User: How does a binder grip a site that mixes an exposed arginine, small hydrophobic patches and glycine-rich loops that offer mostly backbone? The target is a methylated-DNA--protein-cysteine methyltransferase from the Terrabacteria group, possibly a single domain of it.

Target: MTSFGLLESPVGVIGIESDGTAITRVTWTTSIPASGADTVLSAALEQLGAYFSGDLTTFDVPIDLGRQTPVTRAVLETLYETVGHGESITYGELAARSGTEVPARAIGSIMGANPIPLIVPCHRVVAGDGLGGYSGGAPGEGLATKRWLLEHEGVLPRSLF

Starting minibinder: QLEAIFEKYKDDKAKLIEALYDYMDDLAKERGLMSLEEMFDYPDTEAYQIYGEAMQELLEYMSNPSMSLEEAKARFEEVLAKLQ

Backbone model:
Amino acid sequence: MTSFGLLESPVGVIGIESDGTAITRVTWTTSIPASGADTVLSAALEQLGAYFSGDLTTFDVPIDLGRQTPVTRAVLETLYETVGHGESITYGELAARSGTEVPARAIGSIMGANPIPLIVPCHRVVAGDGLGGYSGGAPGEGLATKRWLLEHEGVLPRSLF
Amino acid sequence: QLEAIFEKYKDDKAKLIEALYDYMDDLAKERGLMSLEEMFDYPDTEAYQIYGEAMQELLEYMSNPSMSLEEAKARFEEVLAKLQ
Repeated sequence: MTSFGLLESPVGVIGIESDGTAITRVTWTTSIPASGADTVLSAALEQLGAYFSGDLTTFDVPIDLGRQTPVTRAVLETLYETVGHGESITYGELAARSGTEVPARAIGSIMGANPIPLIVPCHRVVAGDGLGGYSGGAPGEGLATKRWLLEHEGVLPRSLF
Repeated sequence: QLEAIFEKYKDDKAKLIEALYDYMDDLAKERGLMSLEEMFDYPDTEAYQIYGEAMQELLEYMSNPSMSLEEAKARFEEVLAKLQ
């Protein structure tokens, strides 16, 4: 049974998809209506709400990344398991930490293919000389969304303006 | 030019992927598109989706010891042909 929930947030409306046993997708959209219900979806909605309120730093819901190449899965799992709230990692460091031979240049594409942003924290992966890109958020708002998330988590200082 | 890149790096899949990333970035610039890095901020574009799909084929090749170099090249070229 597939369920879909919506959450309003400071970075837009977040859609969350559950297959009844795990979260399978997080997306920025208003075009998909909420449908169904299950306890995994309810937990994820509650936890994401608490995350945006500043009351939660670690998600505790089952996730399913779906079909991924072994390299992509290793990189996403390494990110999920080892880069916590308030931390960041560079593309090259993540490549090295993943235990694969993946070149750093491919990490950006892997981050773009992440089906479960926010929970699998691709916003925490940054360039050595800046933030790098981000495919979350509204079209053209990716970098602004990434900056907001990193400021929210204390990785970057909050803007006073 | 693709055949030369695949031949040069046939024994090092990571270096092959790096060279093909540079190839795709050069191709984007030739077509008046933004760099591959800049495209990540615009995931709705056809170019982002096609270049992303091309990279996924390379990651499949990297992950699959059974896939031949010829098959990897054919898959990569097929995806890039969509840039019409």

Model: Such a surface calls for a mix of charge pairing, close packing and hydrogen bonds. All structures and binding effects here are computed, not measured, and may be mistaken. Each trial changes binder residues in the incumbent, the best design so far, and the partners they touch are the target's.

User: The first trial is E18D/Y21M/F40R. In helix 2, Glu18 rests on Pro103 and Tyr21 on Arg105. In helix 3, Phe40 lies against Gly108, Ser109 and Gly133. What happens?

Model: The variant is predicted to bind better and becomes the incumbent. Asp18 and the binder's unchanged Asp25 form salt bridges with Arg105, while Met21 packs against Arg105 and Ala106. Arg40 hydrogen-bonds to Tyr91, Ser135 and the backbones of Gly108 and Gly133, although it sits near the like-charged Lys146. These polar contacts plausibly help, but no single change can be credited.

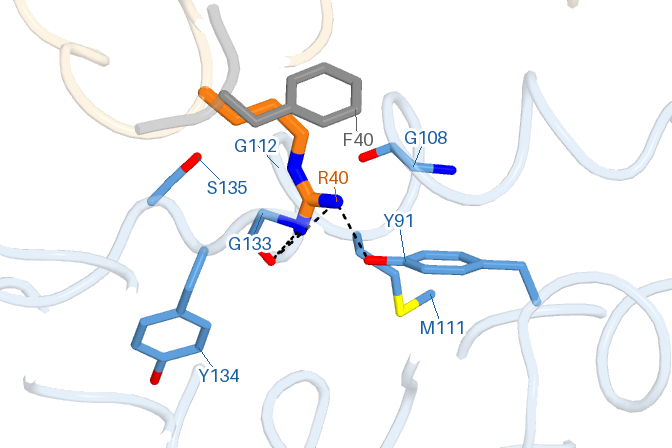
F40R near Tyr91, Gly108, Gly133 and Ser135, with the old side chain gray, the new one orange and target residues blue. The close-ups each come from a single predicted structure, whose polar contacts are dashed; the text follows the consensus of the predictions, so the two can differ.

User: What about M21R, replacing the methionine that lies on Arg105 and Ala106?

Model: Computed binding goes down sharply, and no reliable pose emerges. A positive charge beside the target's Arg105 probably repels it and competes for the binder's acidic groups.

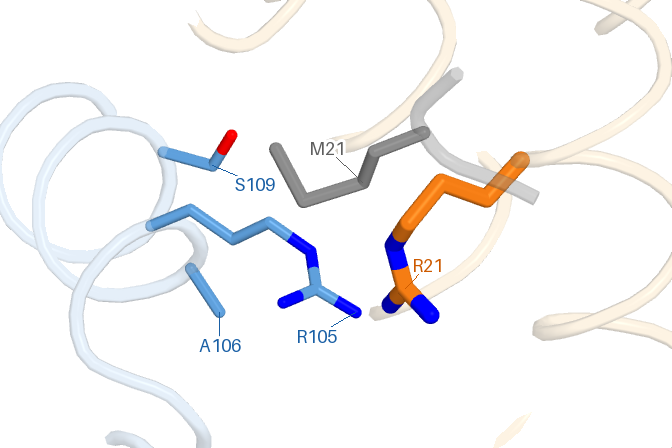
M21R beside the target's Arg105, Ala106 and Ser109.

User: Next is D18Y/P43T/M62V. Asp18 pairs with Arg105, Pro43 in a loop touches Ser135, and Met62 in helix 4 covers Val71, Glu101 and Val102.

Model: This set is expected to hurt badly. The binder cannot be placed with confidence, so the cause is uncertain: it loses a charge, a rigid loop residue and some hydrophobic reach all at once.

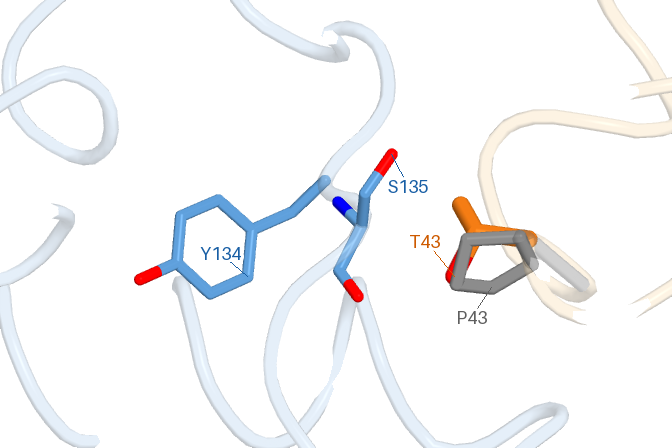
P43T near Tyr134 and Ser135, with the variant laid onto the earlier design's pose.

User: And D25Y alone? Asp25, in helix 2, has a salt bridge to Arg105.

Model: It is inferior by the score. Tyr25 finds no lasting partner. Elsewhere in the binder, Tyr48 gains a hydrogen bond to Ser135, but Asp18 stops packing on Arg105 and Arg40 loses its bond to Gly108. Removing negative charge near Arg105 is a likely cost.

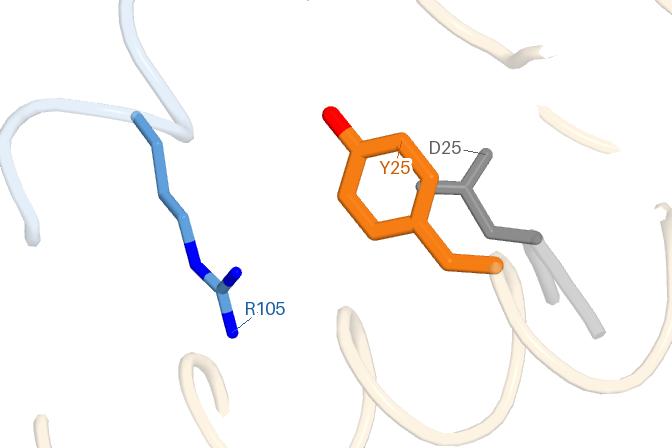
D25Y with the target's Arg105.

User: D25N/Y42K/L59Y alters that same aspartate, the loop's Tyr42 on Pro139 and Gly140, and helix 4's Leu59 on Ile110. How does it fare?

Model: It is predicted to bind much worse. Tyr59 makes many contacts, including packing on Thr69, Val71, Val102 and Ile110 and hydrogen bonds to Ala106 and Ser109. However, Asn25 only grazes Arg105, Lys42 has no stable partner, and the binder's Asp41 loses its backbone bond to Gly140. Added contacts in one place do not guarantee a better interface.

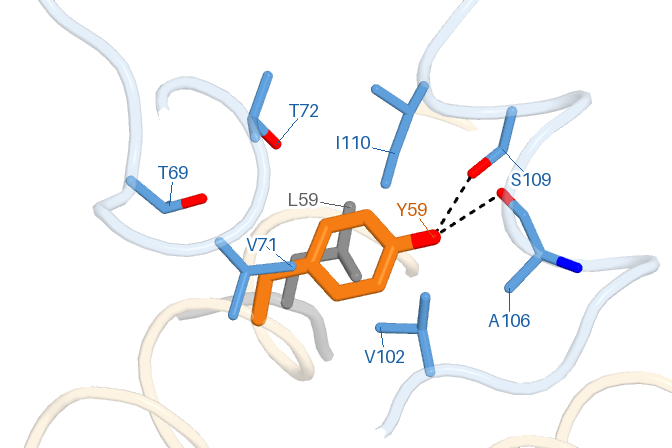
L59Y among Thr69, Val71, Val102, Ala106, Ser109 and Ile110.

User: What does L59P do by itself to the leucine resting on Ile110?

Model: Computed binding falls steeply, with no trustworthy pose. Proline lacks the amide hydrogen that a helix needs, so it probably distorts helix 4 as well as removing the leucine's packing.

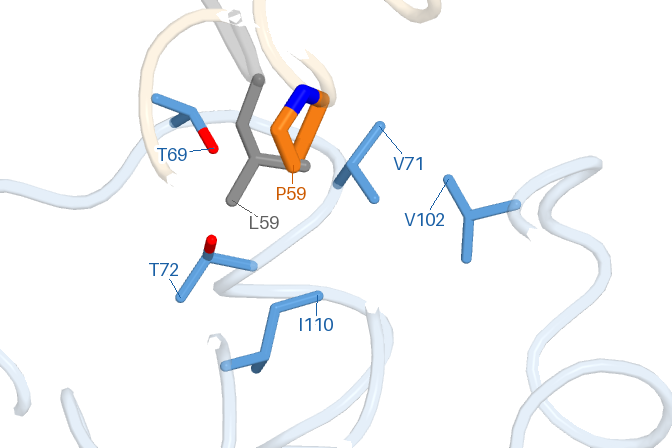
L59P near Val71, Val102 and Ile110.

User: E37Y/R40T/D41M is all in helix 3. Glu37 brushes Gly132, Arg40 has its hydrogen-bond network, and Asp41 bonds to the backbones of Tyr134 and Gly140.

Model: Together they are expected to hurt. Tyr37 packs on Gly132, and Met41 keeps the Gly140 bond and touches Leu143, but Thr40 only skims Gly133, Tyr134 and Ser135. Threonine seems too short to replace arginine's network, though this trial does not isolate it.

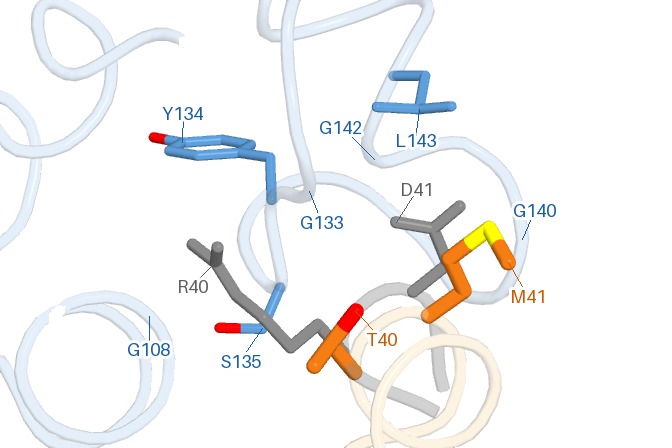
R40T and D41M near Gly133, Tyr134, Ser135, Gly140 and Leu143.

User: How about L59M, again at the leucine on Ile110?

Model: Computed binding is about the same, so the incumbent stays. Met59 keeps Ile110 and also reaches Thr69 and Val102. A flexible hydrophobic chain apparently fits, without a clear advantage.

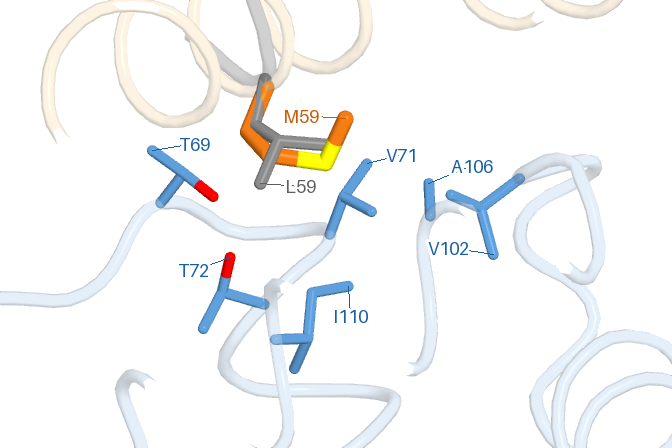
L59M with Thr69, Val102 and Ile110.

User: D25E lengthens the aspartate that pairs with Arg105. Does that matter?

Model: It is level with the incumbent by the score and is not kept. Glu25 hardly touches Arg105, which suggests that nearby negative charge matters more than this particular salt bridge.

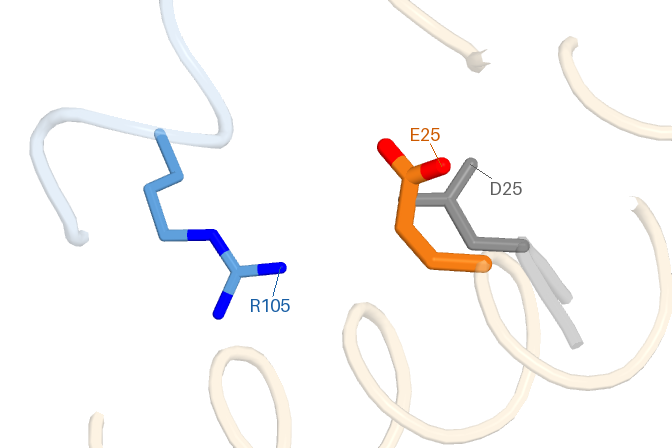
D25E with the target's Arg105.

User: L36Y changes a helix 3 leucine that has no regular contact with the target. What follows?

Model: Computed binding goes up, and this is the new incumbent. Tyr36 packs against Ser109 and hydrogen-bonds to it, while the binder's Glu60 slips off Thr69. The longer, hydroxyl-tipped side chain probably bridges a gap that leucine cannot.

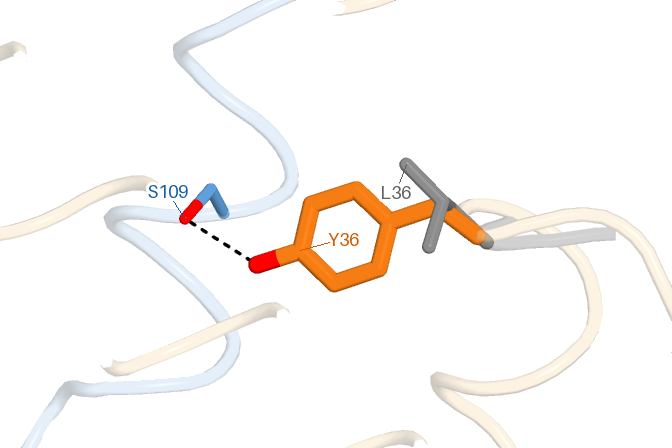
L36Y with the target's Ser109.

User: Now D41Q/T45S/F76V. Asp41 bonds to the Tyr134 and Gly140 backbones. Thr45 in the loop and Phe76 in helix 5 make no sustained target contact.

Model: The variant is predicted to bind about equally well and is set aside. Gln41 retains the Gly140 bond and trades Tyr134 for the backbones of Gly142 and Leu143, and the binder's Glu37 gains a bond to Tyr91. Ser45 and Val76 stay out of contact. The interface does not explain why the additions bring no gain.

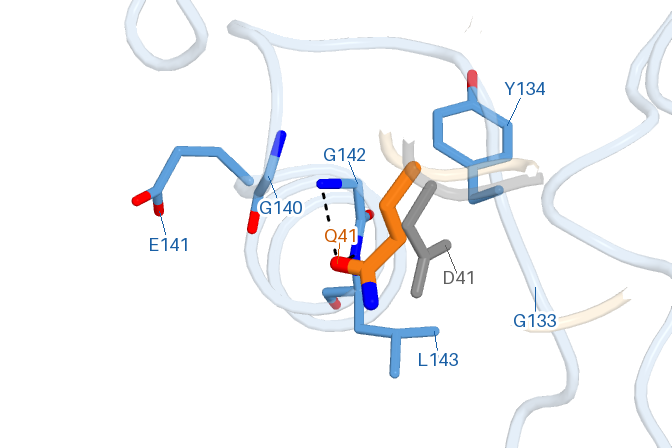
D41Q near Tyr134, Gly140, Gly142 and Leu143.

User: What of R40D/Q56E/E60Q? Arg40 bonds to Tyr91, Gly133 and Ser135. In helix 4, Gln56 lightly touches Thr69, Thr72 and Ala113, and Glu60 just grazes Thr69.

Model: This is far inferior by the score and yields no dependable pose. Position 40 is the main suspect, since a short carboxylate cannot donate hydrogen bonds to backbone carbonyls as arginine does. The other changes could also contribute.

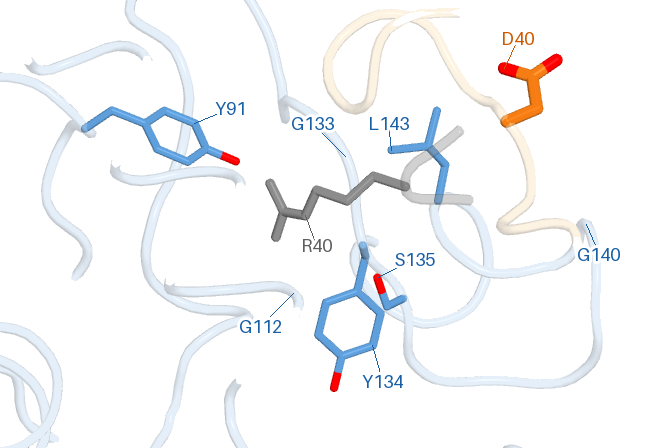
R40D near Tyr91, Gly133 and Ser135, with the variant laid onto the earlier design's pose.

User: In A14F/D18A/L59D, helix 2's Ala14 is at the edge of Glu101 and Pro103, Asp18 has a backbone hydrogen bond to Arg105, and Leu59 sits on Ile110. What is the prediction?

Model: The combination is expected to hurt severely, and the pose is unresolved. Asp59 would put a charge against a hydrophobic patch, Ala18 removes an acid near Arg105, and Phe14 may crowd its neighbors. Their effects cannot be separated.

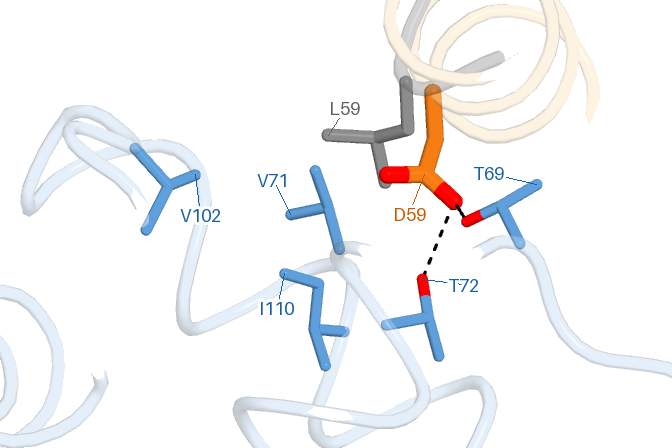
L59D near Val71, Val102 and Ile110.

User: Then there is D18M/Y36H/Y42Q, with Asp18 bonded to Arg105, Tyr36 on Ser109 and Tyr42 against Gly140.

Model: Computed binding drops a long way. Met18 lies on Pro103 instead of engaging Arg105, His36 keeps the Ser109 hydrogen bond without the packing, and Gln42 has no persistent contact. Several losses may add up, despite a new bond from the binder's Tyr48 to Ser135.

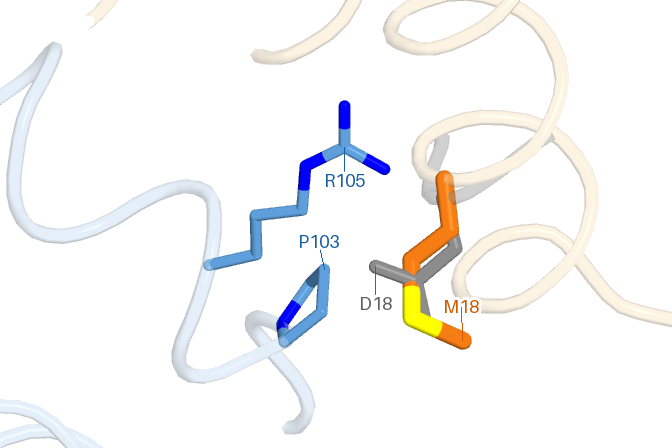
D18M with Pro103 and Arg105.

User: How does I17Q/Q56R/L59M go? Ile17 in helix 2 packs on Pro103, Gln56 skims Thr69, Thr72 and Ala113, and Leu59 meets Ile110.

Model: It is predicted to bind far worse, with no convincing pose. Because L59M alone is neutral in an earlier incumbent, suspicion falls on the loss of hydrophobic packing at position 17 or the new positive charge at 56.

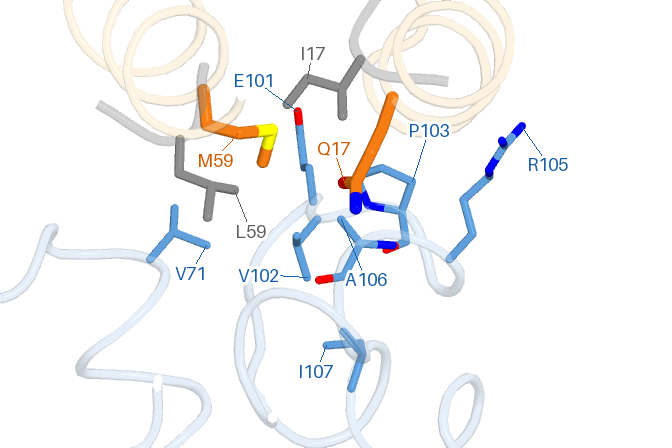
L59M and I17Q near Val71, Val102 and Pro103, with the variant laid onto the earlier design's pose.

User: And Y42F/D44A/L59I? Tyr42 touches Gly140, the loop's Asp44 brushes Pro139, and Leu59 rests on Ile110.

Model: These are expected to hurt greatly. Phe42 still meets Gly140, Ala44 is out of contact, and Ile59 touches Thr69, Val71 and Ile110, while the binder's Met62 loses Val71. Such modest shifts do not account for so large a drop.

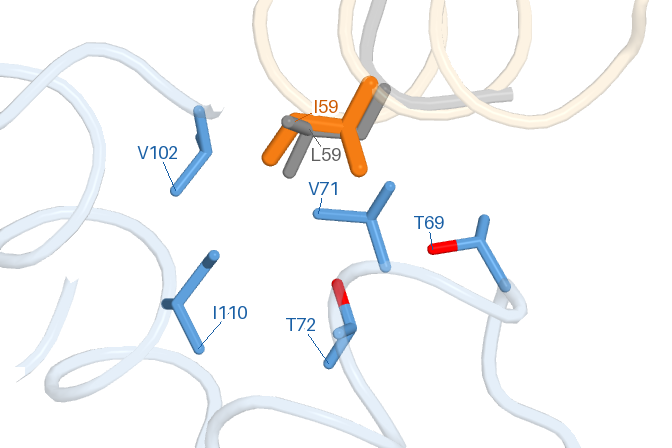
L59I with Thr69, Val71 and Ile110.

User: What about D12N/D41Q/M62L? Asp12 is a loop residue with no steady partner, Asp41 bonds to the Tyr134 and Gly140 backbones, and Met62 covers Val71, Glu101, Val102 and Pro103.

Model: This variant is superior by the score and takes over as incumbent. Gln41 bonds to the backbones of Gly140, Gly142 and Leu143, and the binder's Glu37 engages Tyr91 and Gly133. Leu62 keeps its partners except Pro103, and Asn12 makes no lasting contact. The closer fit around helix 3 may help, but D41Q also appears in a neutral trial, so the credit belongs to the set.

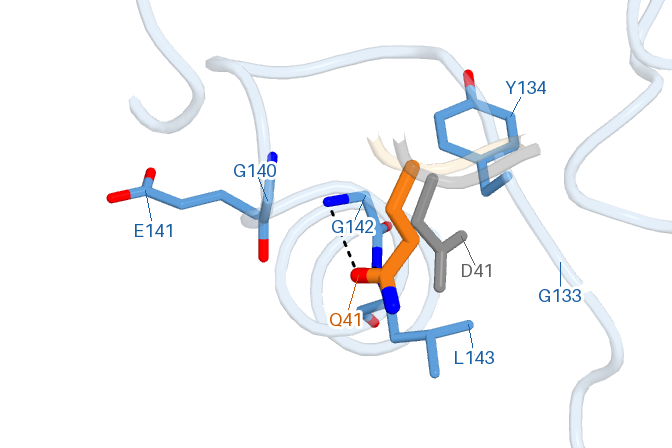
D41Q with Gly133, Gly140, Gly142 and Leu143.

User: Which design is best overall?

Model: That last one, carrying D12N/E18D/Y21M/L36Y/F40R/D41Q/M62L. It is predicted to bind far better than the start, with a confidently modelled interface.

Final design: QLEAIFEKYKDNKAKLIDALMDYMDDLAKERGLMSYEEMRQYPDTEAYQIYGEAMQELLEYLSNPSMSLEEAKARFEEVLAKLQ

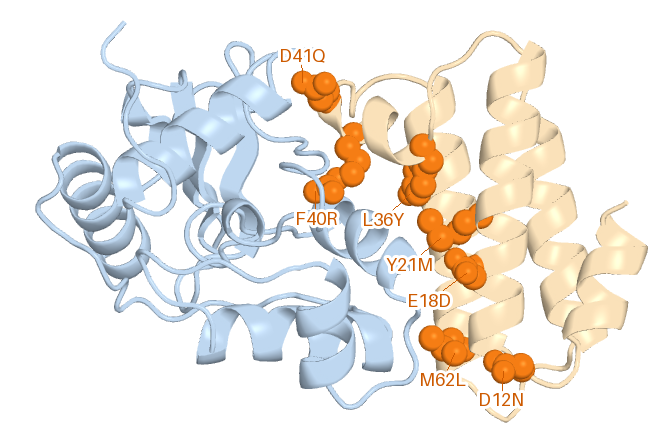
The final complex, with the target pale blue, the binder pale orange and side chains that differ from the start as orange spheres.

User: So what does this target want from a binder?

Model: The predictions favor three contact regions. Around the target's Arg105, they favor acidic binder residues at 18, 22 and 25, with hydrophobic Ile17 and Met21 packing on Pro103 and Ala106.

Along helix 3, they favor long polar side chains: Tyr36 for the target's Ser109, Glu37 for Tyr91, and Arg40 and Gln41 for the exposed backbone of the glycine-rich stretches. The binder's Tyr42 and Pro43 pack alongside.

On helix 4, they favor leucine or methionine at 59 and 62 against the target's Ile110, Val71 and Val102, flanked by the binder's Met55 and Ser63.

The clearest things to avoid are arginine at 21, tyrosine at 25 and proline at 59. Short side chains at 40, loss of the acid at 18 and replacement of Tyr42 also accompany worse predicted binding, though only in combination with other changes.